The starting design is an 86-residue helical minibinder that lays its first two helices and their connecting loop against SarZ, a bacterial HTH-type transcriptional regulator.

Target sequence: MPLADYLCFAIYSANLAFGKAYKPILDELGLTYTQYITIVALSEQDGQTVSGLGDKLFLESNTLTPILKKLEAMGYLTRQRAAADERQVIVRLTEQGQNLRRQAAEGKNLFQACGLSAEEFPAMQKSVVTLRDNLLKSLPPK

Starting design: SNLSIEELLQLLMFLDFYMRLFLENGFDAEDLRMVAESLAREFRRQFGDLFGDEELEEFERMIREAARNGEFTEEFFEELYERFSQ

Predicted complex (target, then binder):
Amino acid sequence: MPLADYLCFAIYSANLAFGKAYKPILDELGLTYTQYITIVALSEQDGQTVSGLGDKLFLESNTLTPILKKLEAMGYLTRQRAAADERQVIVRLTEQGQNLRRQAAEGKNLFQACGLSAEEFPAMQKSVVTLRDNLLKSLPPK
Amino acid sequence: SNLSIEELLQLLMFLDFYMRLFLENGFDAEDLRMVAESLAREFRRQFGDLFGDEELEEFERMIREAARNGEFTEEFFEELYERFSQ
Repeated sequence: MPLADYLCFAIYSANLAFGKAYKPILDELGLTYTQYITIVALSEQDGQTVSGLGDKLFLESNTLTPILKKLEAMGYLTRQRAAADERQVIVRLTEQGQNLRRQAAEGKNLFQACGLSAEEFPAMQKSVVTLRDNLLKSLPPK
Repeated sequence: SNLSIEELLQLLMFLDFYMRLFLENGFDAEDLRMVAESLAREFRRQFGDLFGDEELEEFERMIREAARNGEFTEEFFEELYERFSQ
């Protein structure tokens, strides 16, 4: 089987292409990709726990916590211990974080660059999600 | 090396993610050690079935030493990939 027919290589090379395409957008926002998707996730559902946000982002908590610390220092979110359970840290966007999300939504996006129809895009996304979930099921528990 | 092409690509993607994370975020010493511990734990979880205990311990030792020295460079990650892709 030639390399061009390997599904894992197709996913890897597509991810590299996304990275190149996102770089000008992320540079304009002053964010890394992981910082950006963290803000997007909070804009969908504010007030999440660090562990819940990590599950949503597929990031281990020890990886996510330093990312949140950077975003907090930049003024885009706050971290506060939950009153009812001091072991939980609650993450919320600031007004500046909400404004950054709106700025990103108003800017250039990559939907047209993907070259997928309105039907193909969600079908592709669902197929990739199915692949991801099946592969993650093969891993040992955390 | 006994790794399949798919396993080698998974290793490359795993190391590339952490390399970009370290190079792009400018972590202070405490946060750098925290992310390094995550890297070591996730390597064992995701690749533990592909390597013997001695290889896993070597990976973890290399990560801890880099964390103590603050030296998570492109060259360091290239060395990791070369060593664990053989």

All structures and binding effects here are computed by a model, not measured.

Along binder helix 1, Ile5, Leu9, Leu12 and Met13 cover target Tyr6, Cys8, Phe9 and Tyr12, while binder Asn25 hydrogen-bonds to target Gln35. The loop and the start of helix 2 surround target Pro66, with binder Asp28 and Asp31 forming salt bridges to target Lys69. Farther along, binder Ser38 and Arg41 meet target Glu60, and the helix reaches the target's C-terminal tail.

## Step 1: Positions 31 and 34

With p.Asp31Glu and p.Met34Asn, predicted binding is much weaker, and the starting design stays. Binder Asp31 originally pairs with target Lys69, and Met34 lies against target Asn62, Thr65 and Pro66. Lengthening the acid or shortening the hydrophobic side chain to an amide could disturb this patch, but the variant has no reliable pose.

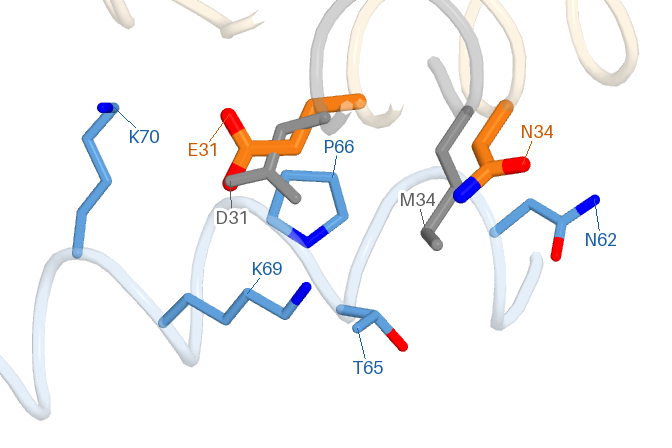
p.Asp31Glu and p.Met34Asn, with old side chains gray, new ones orange, and target residues, including Pro66 and Lys69, blue. Dashes in these pictures mark polar contacts in a single prediction; the text goes by what most predictions agree on, which may be fewer bonds.

## Step 2: Positions 9, 38 and 46

Combining p.Leu9Tyr, p.Ser38Thr and p.Gln46Trp gives a large predicted loss and is dropped. The original residues meet target Cys8 and Phe9, Glu60 and Thr63, and Leu139, respectively. Each replacement adds bulk, so crowding is plausible, though the model cannot place the variant confidently.

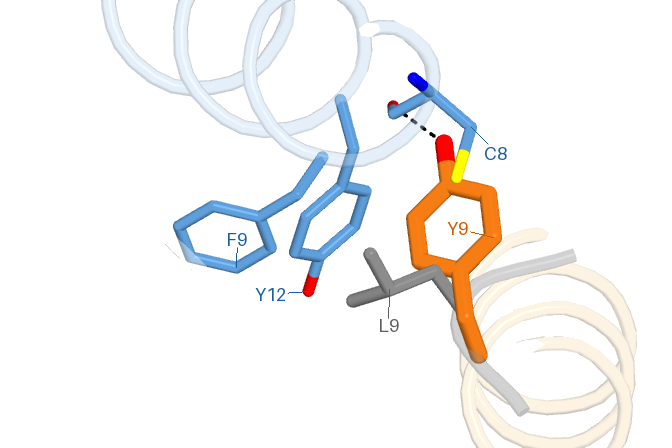
p.Leu9Tyr beside target Cys8, Phe9 and Tyr12.

## Step 3: Position 34

On its own, p.Met34Gln makes the design less likely to bind, by the model, so methionine stays. No dependable pose emerges. Glutamine is similar in length but polar, suggesting that the surface around target Pro66 prefers a hydrophobic partner.

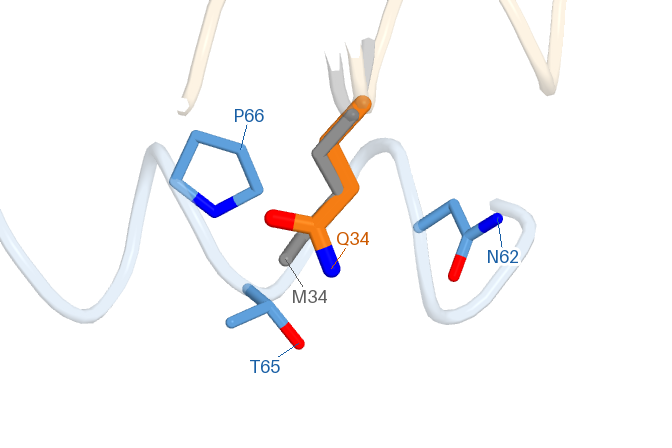
p.Met34Gln beside target Asn62, Thr65 and Pro66.

## Step 4: Position 25

The change p.Asn25Glu brings a large predicted gain and is carried forward. Glutamate keeps the hydrogen bond to target Gln35 and the backbone bond to target Lys70, adding packing and a hydrogen bond with target Thr32. Its extra length probably brings a good acceptor within reach of that hydroxyl.

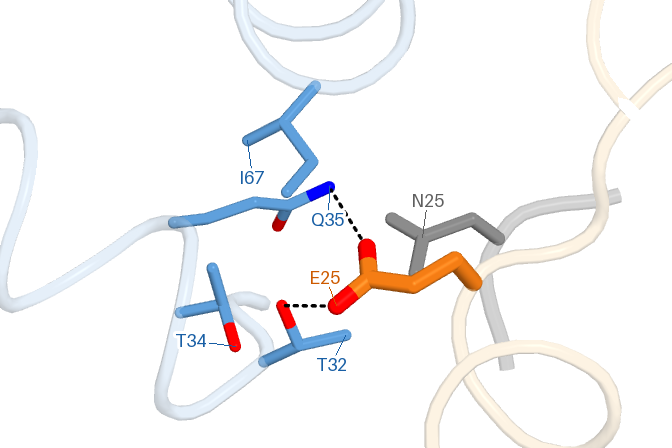
p.Asn25Glu among target Thr32, Thr34, Gln35 and Ile67.

## Step 5: Positions 17, 45 and 46

Together, p.Phe17His, p.Arg45Tyr and p.Gln46Phe strengthen predicted binding, and all enter the best design so far. Binder Tyr45 retains the hydrogen bond to the target's Pro140 backbone and rests against target Leu139, Pro140 and Lys142. Binder Phe46 also meets Leu139, whereas His17 largely gives up contact with target Leu59. Aromatic cover of the tail may explain the gain, but no change is isolated.

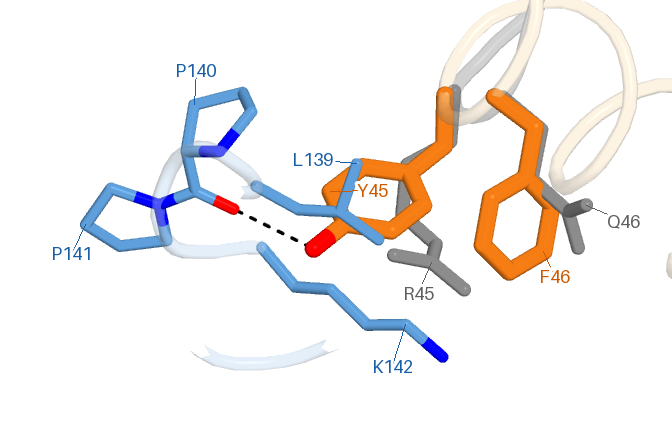
p.Arg45Tyr and p.Gln46Phe beside target Leu139 through Lys142.

## Step 6: Positions 5 and 34

Introducing p.Ile5Glu and p.Met34Glu yields a predicted loss; neither is kept. Binder Glu5 only grazes target Tyr6, which isoleucine covers. Binder Glu34 hydrogen-bonds to target Asn62 but abandons Thr65 and Pro66. The new polar contact apparently fails to repay the lost packing.

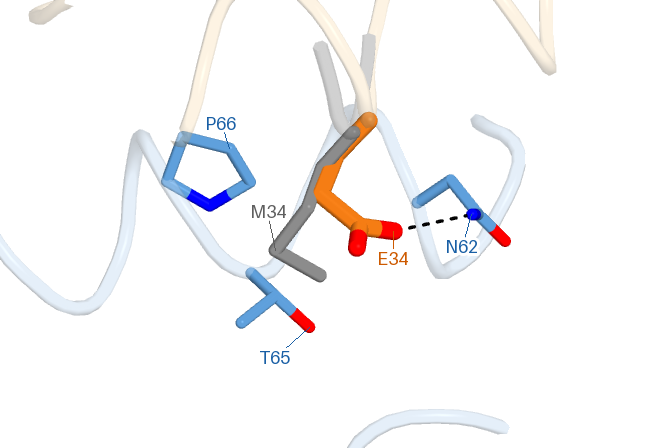
p.Met34Glu near target Asn62, Thr65 and Pro66.

## Step 7: Positions 5, 21 and 25

A variant carrying p.Ile5Arg, p.Leu21Lys and p.Glu25Ile is far less likely to bind, by the model, and is set aside. Charges replace hydrophobic residues lying on target Tyr6 and Thr63, and isoleucine's side chain cannot hydrogen-bond to target Thr32. Any of these could matter, and the pose is uncertain.

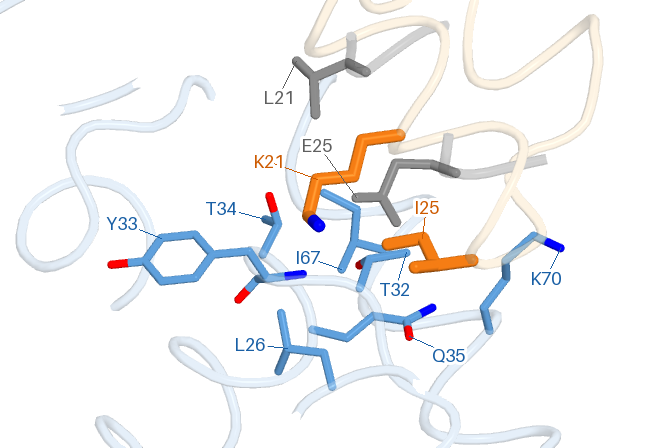
p.Glu25Ile and p.Leu21Lys laid onto the earlier design's pose, near target Thr32, Gln35 and Ile67.

## Step 8: Position 25

The reversion p.Glu25Asn weakens predicted binding sharply, so glutamate remains. Asparagine only brushes target Thr32 and Lys70, losing the hydrogen bonds to both. This single change supports the inference that glutamate's reach, perhaps with its charge, matters here.

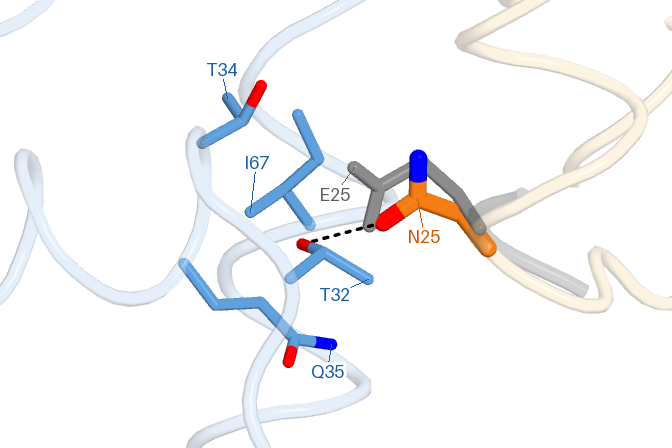
p.Glu25Asn among target Thr32, Thr34, Gln35 and Ile67.

## Step 9: Positions 25 and 31

Pairing p.Glu25Arg with p.Asp31Asn causes a large predicted loss, and both are discarded. Arginine replaces the acceptor facing target Thr32 with a bulky cation, while asparagine removes the charge paired with target Lys69. Without a trustworthy pose, either explanation is tentative.

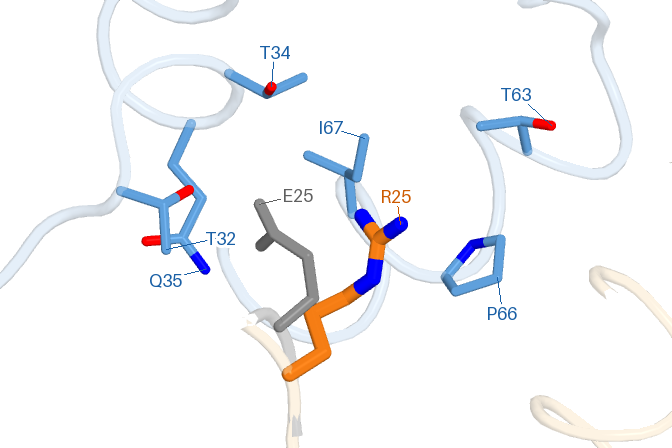
p.Glu25Arg near target Thr32, Thr34 and Gln35.

## Step 10: Positions 12 and 31

With p.Leu12Met and p.Asp31Gly, the design is more likely to bind, by the model, and becomes the best design so far. Binder Met12 sits on target Tyr12, like leucine, while Gly31 forfeits the salt bridge to target Lys69. Elsewhere, binder Asp16 gains a hydrogen bond to target Tyr12, and binder Met13 replaces Leu9 against target Cys8. Helix 1 may settle more favorably, though neither change can be credited alone.

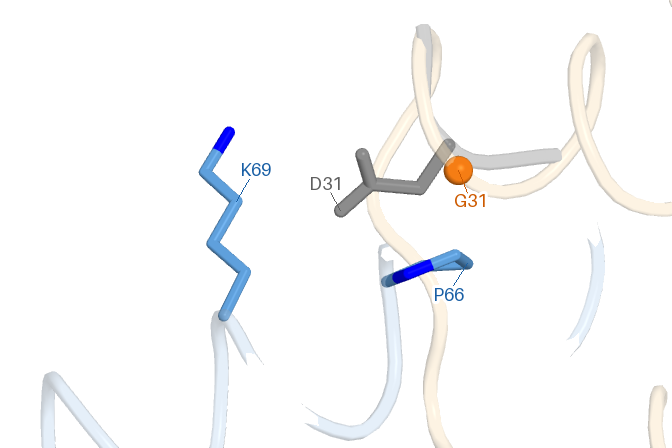
p.Asp31Gly beside target Pro66 and Lys69.

## Step 11: Positions 9, 25 and 35

After p.Leu9Tyr, p.Glu25Asn and p.Val35Ala, predicted binding is much weaker, and none is retained. The model finds no convincing pose. Removing binder Glu25, now bonded to target Thr32 and Thr34, could suffice, given step 8. Binder Leu9's packing against target Leu3 and Tyr6 is also at stake, whereas Val35 has little target contact to lose.

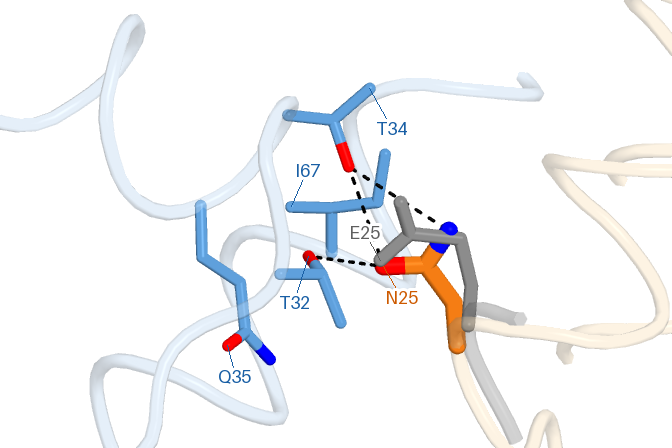
p.Glu25Asn near target Thr32, Thr34, Gln35 and Ile67.

## Step 12: Positions 10, 31 and 34

The set p.Gln10Asn, p.Gly31Asp and p.Met34Gln produces a predicted loss and is dropped. Binder Asn10 scarcely reaches target Cys8, and Asp31 restores the salt bridge to target Lys69. Binder Gln34 keeps target Asn62 but loses Thr65 and Pro66, the likeliest cause in light of step 3.

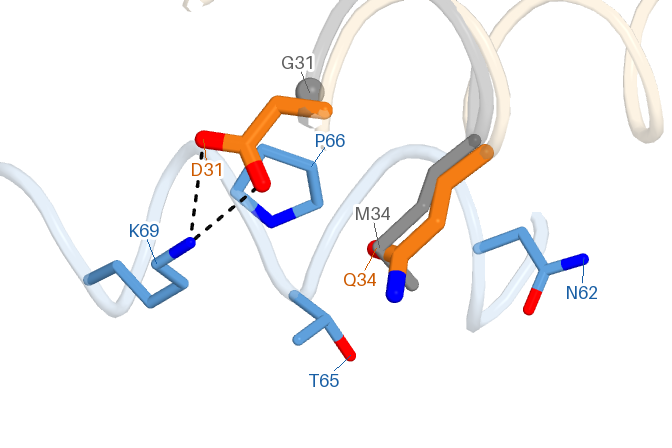
p.Met34Gln and p.Gly31Asp beside target Asn62, Thr65, Pro66 and Lys69.

## Step 13: Position 41

Substituting p.Arg41His leaves predicted binding about the same, and arginine stays. A hydrogen bond replaces the salt bridge to target Glu60, suggesting that either polar contact serves.

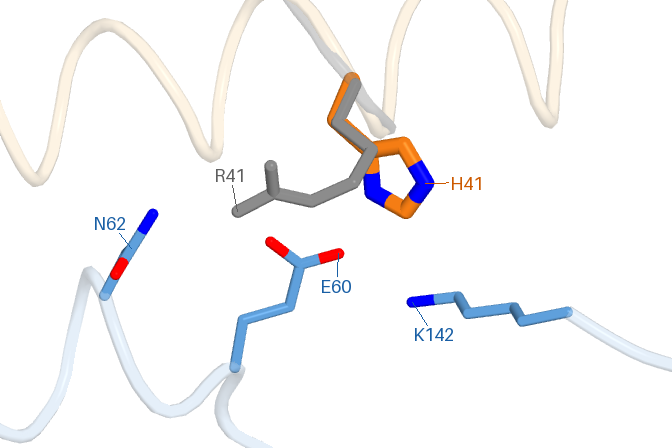
p.Arg41His near target Glu60, Asn62 and Lys142.

## Step 14: Position 60

In binder helix 3, p.Glu60Gln makes no appreciable difference to predicted binding and is not adopted. Neither side chain has a lasting contact with the target.

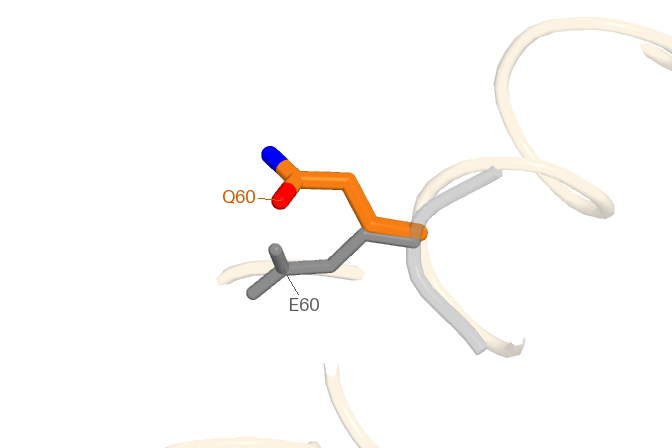
The binder's p.Glu60Gln, with no target residue close enough to draw.

## Step 15: Positions 9 and 31

Applying p.Leu9Glu and p.Gly31Gln makes binding far less likely, by the model, so the best design so far stands. Glutamate puts charge where leucine meets target Leu3 and Tyr6, and glutamine adds bulk near target Pro66. The pose is too uncertain to confirm either cause.

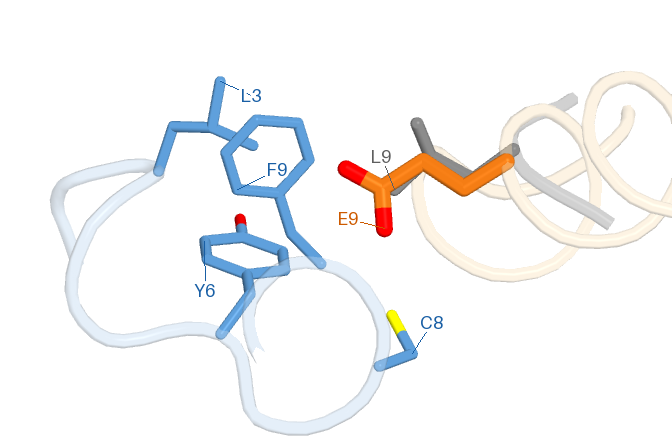
p.Leu9Glu among target Leu3, Tyr6, Cys8 and Phe9.

## Step 16: Positions 9 and 20

The changes p.Leu9Tyr and p.Arg20Leu weaken predicted binding and are not kept. Binder Leu9 rests on target Leu3 and Tyr6, and binder Arg20 on target Leu16; neither replacement holds a stable contact. Tyrosine may fit poorly, and leucine may be too short.

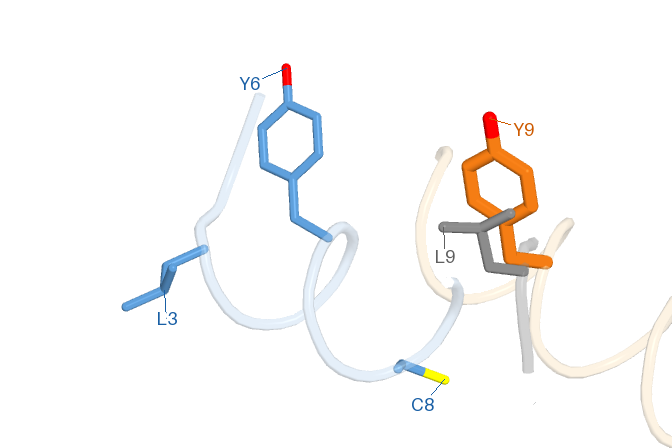
p.Leu9Tyr beside target Leu3, Tyr6 and Cys8.

## The resulting design and what SarZ wants

The overall best comes from step 10, with much stronger predicted binding than the start. It carries p.Leu12Met, p.Phe17His, p.Asn25Glu, p.Asp31Gly, p.Arg45Tyr and p.Gln46Phe.

Final design: SNLSIEELLQLMMFLDHYMRLFLEEGFDAEGLRMVAESLAREFRYFFGDLFGDEELEEFERMIREAARNGEFTEEFFEELYERFSQ

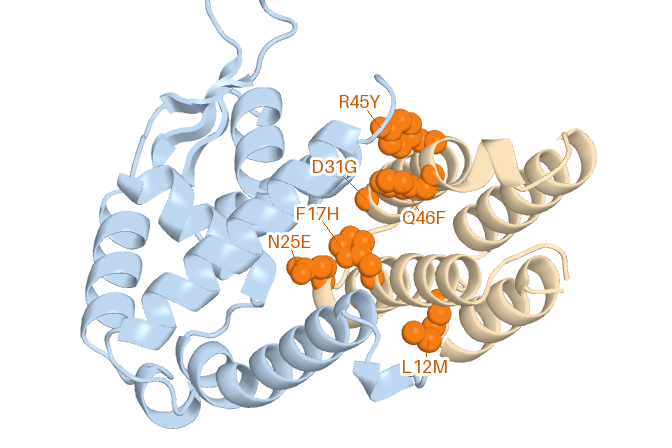
The whole final complex, with the target pale blue, the binder pale orange and side chains that differ from the start as orange spheres.

The predictions most clearly favor two binder residues, both tested singly: glutamate at 25, reaching target Thr32 and Thr34, and hydrophobic methionine at 34, covering target Thr65 and Pro66.

Less directly, they favor nonpolar side chains at binder positions 5, 9, 12 and 13 against the target's N-terminal region, and tyrosine at 45 against its tail. Binder Ser38 and Arg41 supply polar partners for target Glu60, with histidine tolerated at 41. Binder Phe27 covers target Pro66 and Ile67, and binder Asp28 pairs with target Lys69; a second salt bridge from position 31 appears dispensable.

The predictions argue against asparagine at binder position 25 and polar replacements at 34. Isoleucine or arginine at 25, tyrosine at 9, and charges at 5, 9 or 21 also accompany predicted losses, though only in combination with other changes.